Designing a minibinder against Protein yellow

The target was Protein yellow, from Obtectomera.

Target sequence: MGSNGIVVYSLADDDAWRVENHYFHFDPHAGVYKVGGIDFYWSDGVSSGTLSQPKKDGYCDLYLHPTSSTKQFKMSTKLLRNKNAPKEDIFNGVEIVGDRGPKSQATACDIDPATNTLFYTQVCKNGLGCWNLDKPFNKENTPLILSDCNLMEFPNDVKADRDGNLWILSDRQSRFLYEAMDFDQVNFRVLTAPTNTLIQGTPCDKKGFFSRLSDSMVKVR

Starting binder sequence: SDEERVYELDEQLRGLDVRGYMILIIRPNPDDEEGRLEVFFVVEYYDPDDGEFKVRVFKLDTD

Co-folded model of the target and the binder:
């Protein structure tokens, strides 16, 4: 599979190299999807990644995950930028950040620097998850913050625009691929909202976590 | 902008053999940090009449 590697290109050196790690491979136990009432199987490896703010050593973390996985991974760009990194360092250099739980496949992710929050699609849940990077990666701190079976059927991309807004594409892709598309319905949507609004009252919001606790830590709109 | 919005894009795609799409977010003048971002829906499609892959770009109204 070409899914166990990523390609790094250095503009400065006009040079490229491949970085391989077994964590970039799809997880066979995460290959089953049900979206829009359609069951299908995908074996997709790493398809999404986003960079953290620089750390004290001047390098970022690349947050990445296979599509067919329930786990979040990261790797320092220090290793990625070193074409000659020892194989042992590459093998040991990908960290499991955590596991999002069952049916938690994500088609895309992006970090919003204004909130220091990772947003990721939840394709099997018609929605969007989030995680504040300053908090432990666990069930409490990875809530589903949006779910809508109409507006968010197959959320397939997510981007933070660096002006404090999130942009989400939903495209009903399982219908597009596996059924006849009904062109008299709306199938393709782009949704946008301020990131502060999306995380308010959820564990992804620093100020709202303990002062607005309810019977549920999950906020669904 | 500062509000929730939904854009419906089916009319832009009607009749096309769509092969890919993306959201593209740019600041047209990166030196103007107060300049508004522009957001585009970019579509790749196959044109069977001439056998070529083609691109259409749709600007999303953010005002």
């Amino acid at each position: 599979m070409g899914s166990n590697g990523i390609v790094v290109y250095s503009l400065a050196d006009d040079d490229a190299w491949r970085v391989e790690n077994h964590y970039f491979h799809f997880d066979p136990h995460a290959g089953v999807y049900k979206v829009g009432g359609i069951d299908f199987y995908w074996s997709d490896g790493v398809s999404s990644g986003t960079l953290s703010q620089p750390k004290k050593d001047g390098y970022c973390d690349l947050y990445l995950h296979p599509t067919s996985s329930t786990k979040q991974f990261k790797m320092s760009t220090k290793l990625l930028r070193n074409k000659n990194a020892p194989k042992e360092d590459i093998f040991n250099g990908v960290e499991i950040v955590g596991d999002r739980g069952p049916k938690s496949q994500a088609t895309a992710c992006d970090i919003d620097p204004a909130t220091n929050t990772l947003f990721y699609t939840q394709v099997c849940k018609n929605g969007l998850g989030c995680w504040n990077l300053d908090k432990p990666f666990n069930k409490e701190n990875t809530p589903l913050i949006l779910s809508d079976c109409n507006l968010m059927e197959f959320p397939n991309d997510v981007k933070a625009d660096r002006d404090g807004n999130l942009w989400i594409l939903s495209d009903r892709q399982s219908r597009f691929l596996y059924e006849a598309m009904d062109f008299d319905q709306v199938n393709f949507r782009v949704l946008t909202a301020p990131t502060n609004t999306l995380i308010q009252g959820t564990p992804c919001d620093k100020k709202g976590f303990f002062s607005r606790l309810s019977d549920s830590m999950v906020k669904v709109r | 902008s500062d509000e929730e919005r939904v854009y419906e894009l089916d009319e832009q795609l009607r009749g096309l053999d769509v092969r890919g799409y993306m959201i593209l977010i740019i600041r047209p003048n990166p030196d103007d940090e107060e300049g508004r971002l522009e957001v585009f829906f970019v579509v790749e499609y196959y044109d069977p009449d001439d056998g070529e892959f083609k691109v259409r770009v749709f600007k999303l109204d953010t005002d």

Every structure and outcome here came from computer prediction, and none was confirmed by experiment.

(1) The first mutant combined E4M and R14P, both in binder loops. E4 had rested against target A193, and R14 had hydrogen-bonded to the backbone of target F183. The pair was likely a large improvement, and it became the best design so far. M4 lay against target L146, L191, T192 and A193, while P14 kept no lasting contact. The binder shifted, bringing its V18 onto target F176 and F188 and breaking the hydrogen bond from its Y21 to target D171. Methionine plausibly suited its largely nonpolar surroundings better than glutamate, though this mutant could not divide the credit.

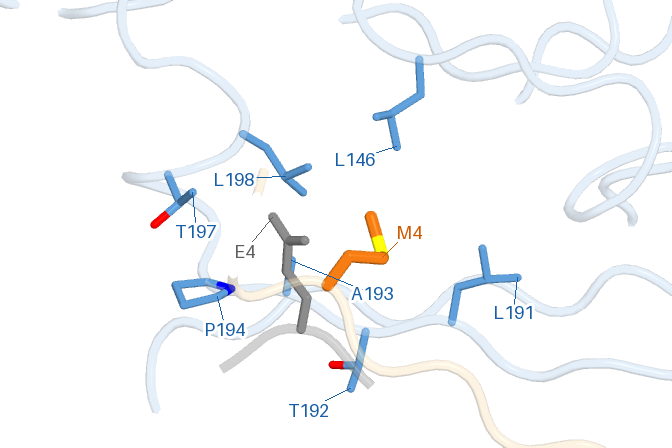
E4M beside target L146, L191, T192 and A193, with the old side chain gray, the new one orange and target residues blue. Throughout, dashed lines are the polar contacts of just the one model drawn; a bond that most other predictions lack is treated as absent in the text.

(2) Next came L60Q, at a loop leucine that had leaned on target W167 and V190. The interface after L60Q was plausibly far less stable, and the substitution was dropped. The mutant could not be placed reliably on the target. A polar amide was probably a poor replacement for leucine against those hydrophobic side chains.

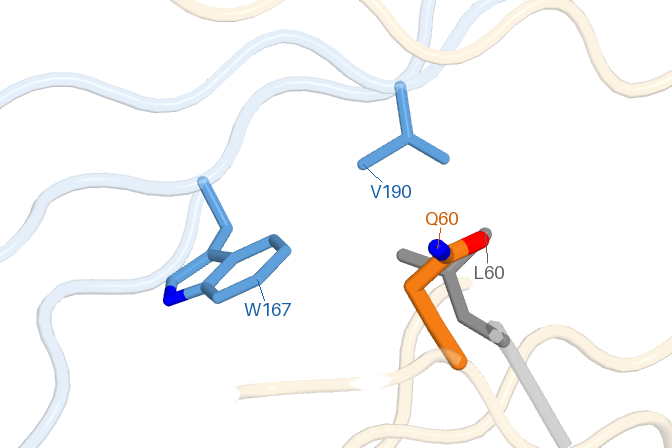
L60Q, shown with target W167 and V190.

(3) The binder was altered by G20F, at a loop glycine that had only grazed target F176. Its predicted grip was thereby greatly loosened. The new ring merely brushed target Q173, and binder V18 came away from target F188. The loop may have needed glycine's small size or backbone freedom to hold V18 in place.

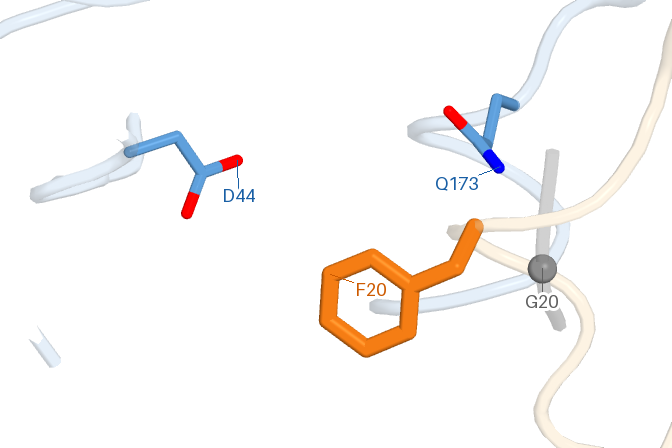
G20F near target D44 and Q173, with the old binder laid onto the new pose.

(4) This mutant paired V18L with L37A. In its loop, V18 had touched target F176 and F188, while L37, on the third strand, had lain along target D161, R162 and D163. The thing to know about the pair was that it weakened the modelled interaction. L18 kept both aromatic partners, A37 scarcely reached the aspartates, and the backbone of binder G20 gained a hydrogen bond to target Q173. Either extra bulk at 18 or lost packing at 37 could have been responsible.

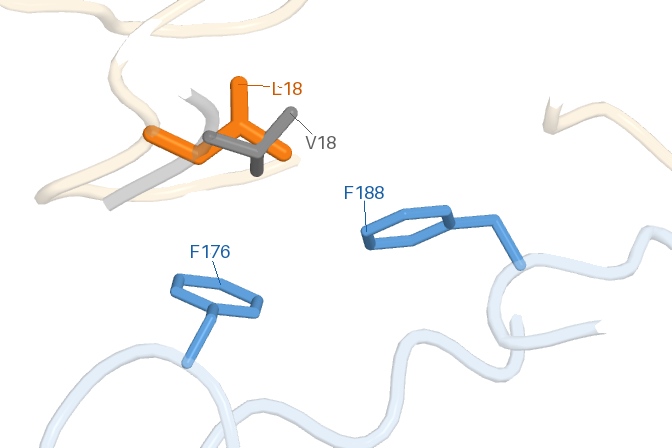
V18L beside target F176 and F188.

(5) Y7R changed a first-strand tyrosine that had sat against target W167 and V190 and paired its backbone with that of V190. There was reason to expect that Y7R made binding weaker. Arginine preserved the backbone hydrogen bond and the W167 contact but no longer packed against V190, although binder V6 picked up target L151. An aromatic ring probably covered this hydrophobic patch better than a flexible, charged chain.

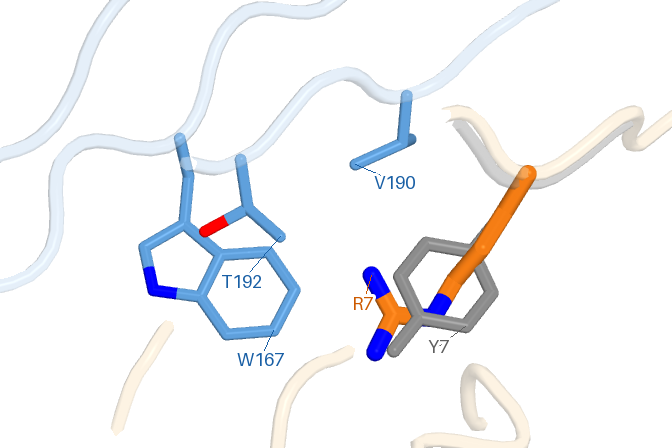
Y7R with target W167, V190 and T192.

(6) Y21R replaced a loop tyrosine that by then rested on target Q173. With Y21R applied, binding was presumably enhanced, and the substitution joined E4M and R14P in the best design so far. R21 lay against target N156 and hydrogen-bonded to the backbones of target T107 and N156, while the backbone of binder M22 gained a hydrogen bond to target D171. Arginine's long reach and hydrogen-bond donors seemed well suited to the backbone carbonyls there.

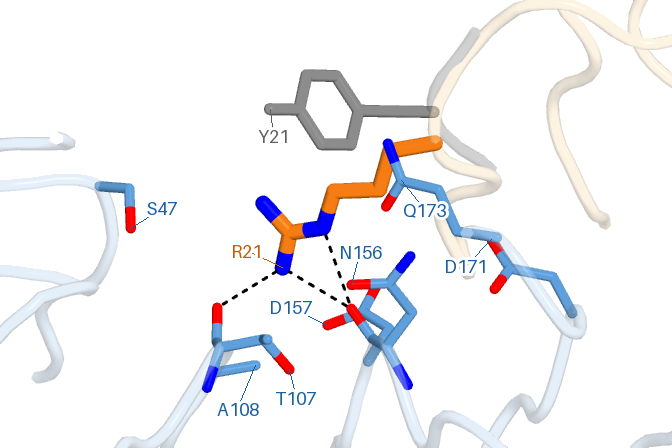
Y21R among target T107, N156, D171 and Q173.

(7) I23R changed a second-strand isoleucine that was in only faint contact with target D157 and L169. It was likely a wash, and isoleucine stayed. R23 formed a salt bridge with target D157 and a hydrogen bond to the backbone of target N156. The cost of taking charged groups out of water may have cancelled what those bonds offered.

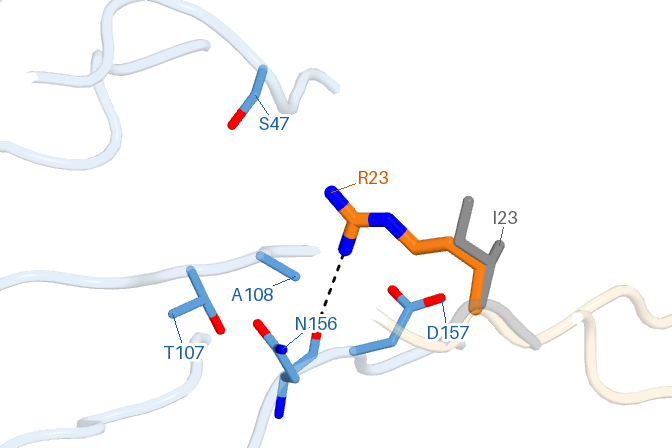
I23R near target T107, N156 and D157.

(8) L37S replaced the third-strand leucine lying along target D161, R162 and D163. The interface after L37S was plausibly about as stable as before, and the substitution was not kept. S37 made a backbone hydrogen bond to target D163, while the one from binder G35 to target R162 disappeared. Leucine's packing on this charged loop was apparently replaceable.

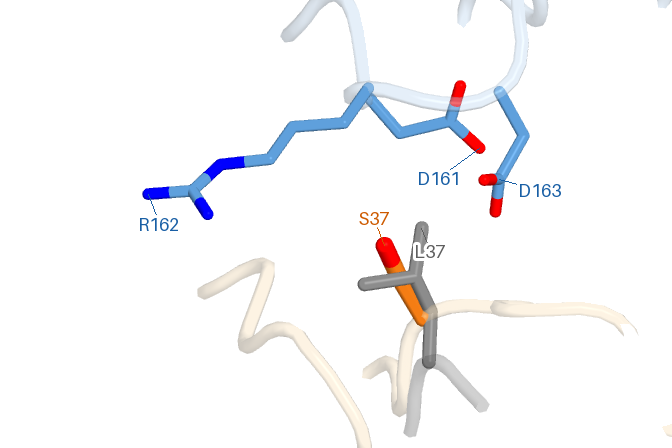
L37S beside target D161, R162 and D163.

(9) The binder was altered by E3D and E8V together. E3, in the opening loop, had touched target P194 and hydrogen-bonded to target T197, and E8, on the first strand, had met target V186. The computed grip was loosened considerably. Both new residues kept their packing partners, but D3 lacked the hydrogen bond. Aspartate may have been too short to reach T197, though removing the charge at binder position 8 could also have mattered.

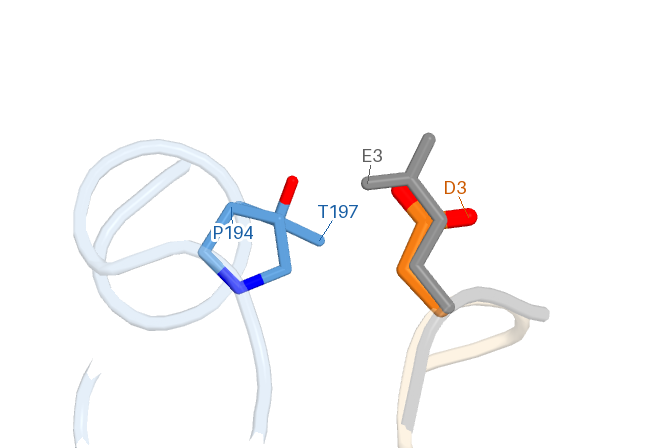
E3D with target P194 and T197.

(10) M4E restored the starting glutamate where methionine had nestled among target L146, L191, T192 and A193. The thing to know about M4E was that it sharply weakened the predicted interaction. No dependable bound arrangement emerged. Because this substitution came alone, it showed that the model relied on M4, probably because a carboxylate could not settle into the nonpolar patch that methionine filled.

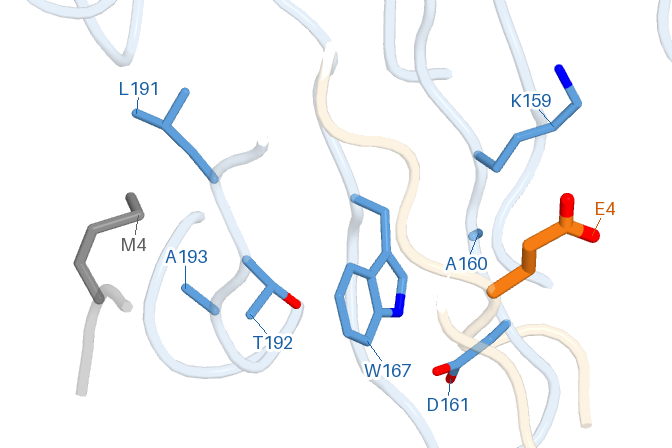
M4E laid onto the earlier design's pose, with target residues including W167, L191, T192 and A193.

(11) M4E was then combined with I23R. M4 had contacted target L146 and L191 through A193, while I23 had skimmed target D157 and L169. There was reason to expect that the pair made binding much weaker. E4 retained only A193, and R23 formed no salt bridge this time. Binder E8 gained one with target R189, but binder V6 and L9 lost their contacts with that residue, and binder E3 its hydrogen bond to target T197. Given how each substitution had fared alone, M4E was the likelier cause.

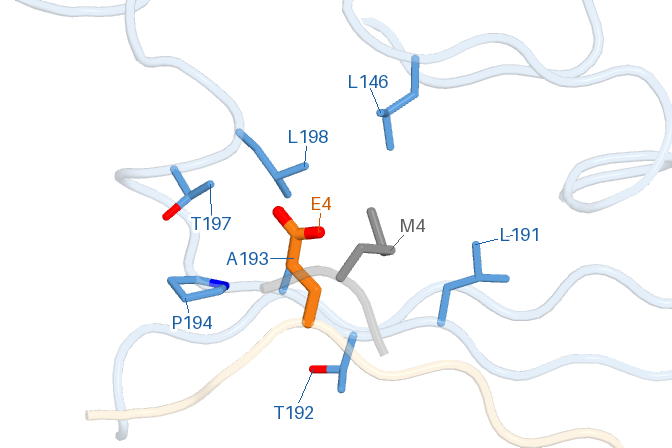
M4E beside target L146, L191, T192 and A193.

(12) P28V replaced a second-strand proline that had pressed against target R162. With P28V applied, binding was presumably reduced. Valine still touched R162. Farther off, binder D10 gained a hydrogen bond to target N187, and binder R21 stopped packing against target N156. The local contacts did not explain the result, though proline's rigid backbone may have helped.

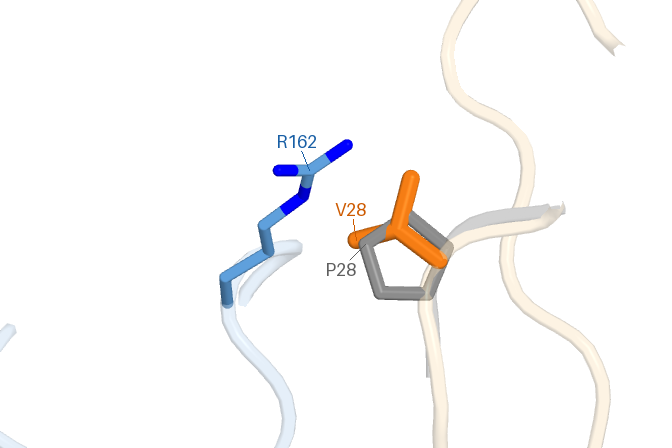
P28V next to target R162.

(13) L37K put lysine in place of the leucine alongside target D161, R162 and D163. It was likely a major setback. K37 touched both aspartates and made a salt bridge with D163, yet binder I26 lost target D161, binder L60 lost target W167, and binder G35 lost its hydrogen bond to target R162. Since L37S had shed that same bond harmlessly, the disturbed packing at I26 and L60 was the more plausible explanation.

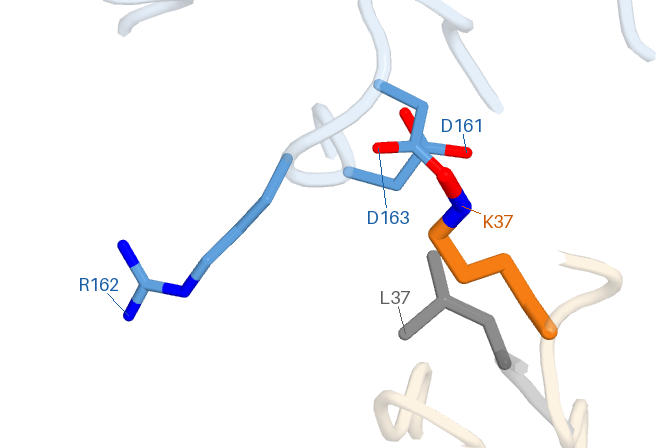
L37K with target D161, R162 and D163.

(14) This mutant joined M4E to F41Y. M4 had occupied the patch around target L146 and L191, and F41, on the third strand, had just reached target L169. The interface after these substitutions was plausibly much less stable. The binder's placement was too uncertain to read contacts from. M4E alone had done similar damage, so the effect of the tyrosine's added hydroxyl remained unknown.

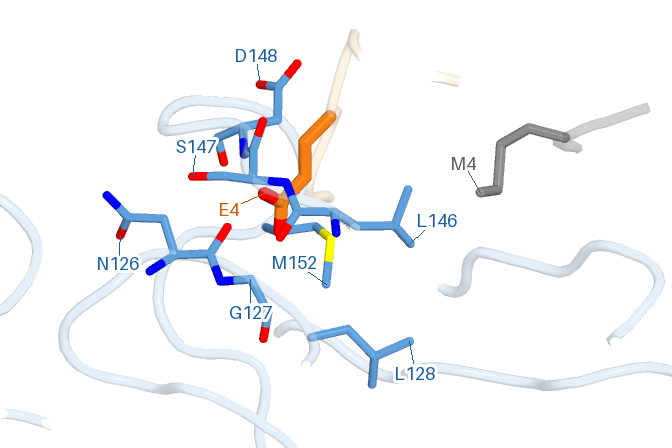
M4E, with the mutant laid onto the earlier design's pose, near target L128, L146, D148 and M152.

(15) The binder was altered by R21I, at the loop arginine that had bonded to the backbones of target T107 and N156. Its modelled grip was thereby loosened. I21 settled against target L169, D171 and F188, while binder M22 lost its contacts with L169 and D171, including the backbone hydrogen bond. Isoleucine seemed to take over its neighbour's place while offering none of arginine's side-chain hydrogen bonds.

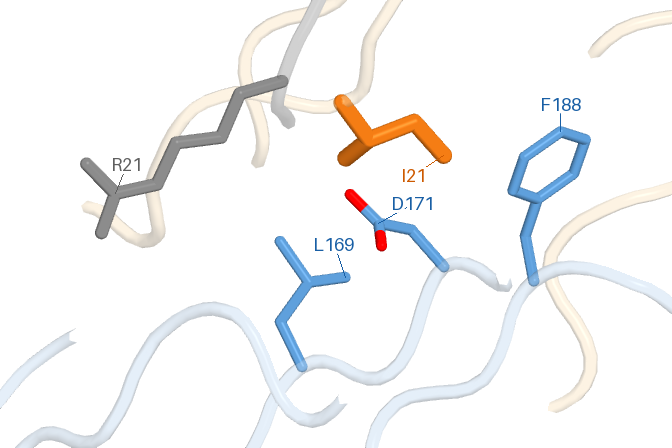
R21I near target L169, D171 and F188, with the old binder laid onto the new pose.

(16) V18W replaced the loop valine seated against target F176 and F188. The thing to know about V18W was that it was predicted to weaken the interaction greatly. Tryptophan made only glancing contact with target F176 and L177. Binder L9 lost its packing against target R189 and V190, and binder D10 against target V186, despite gains that included a salt bridge from binder E8 to target R189. The indole was probably too large for valine's niche.

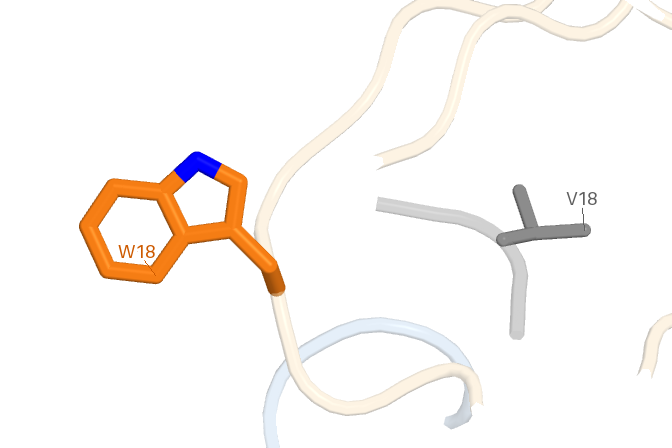
V18W, with the old binder laid onto the new pose.

(17) L13N changed a loop leucine that had rested on target F188. There was reason to expect that L13N made binding far weaker. N13 still touched F188, but binder V18 no longer did, and binder R21 gained a hydrogen bond to the backbone of target S47. A polar amide may have disrupted the hydrophobic cluster around the F188 ring.

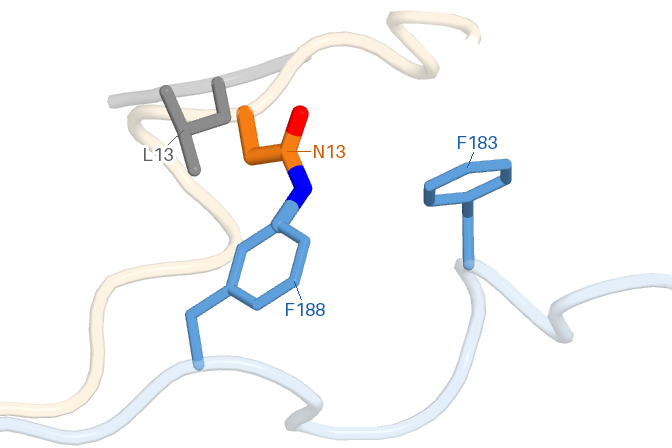
L13N beside target F183 and F188.

The best design overall was the sixth mutant, which carried E4M, R14P and Y21R. It was predicted to bind far better than the starting binder, and its interface was modelled with confidence.

Final binder sequence: SDEMRVYELDEQLPGLDVRGRMILIIRPNPDDEEGRLEVFFVVEYYDPDDGEFKVRVFKLDTD

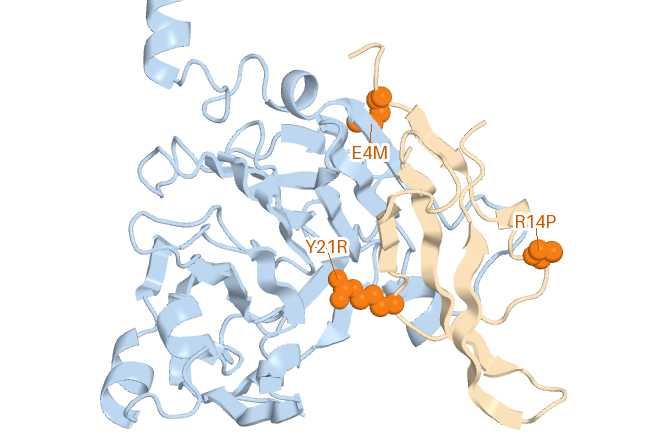
The whole final complex, with the target pale blue, the binder pale orange and the side chains that differ from the start as orange spheres.

So what did this target want from a binder? The predictions favored backbone pairing of binder R5, Y7 and L9 with target T192, V190 and F188, surrounded by well-fitted hydrophobic side chains. That meant methionine at binder position 4 for the patch at target L146 and L191, tyrosine at 7 and leucine at 60 for target W167 and V190, and leucine at 13 with a compact valine at 18 for target F188. Binder M22, L24 and I26 also lined the interface, but were never varied.

The predictions further favored arginine at binder position 21, where it could reach the target's backbone, along with glycine at 20, proline at 28 and, less certainly, the glutamates at 3 and 8. Position 37 accepted leucine or serine, but not lysine. They argued against polar or charged residues on the hydrophobic patches, large rings at binder positions 18 and 20, and giving up existing packing in exchange for a salt bridge.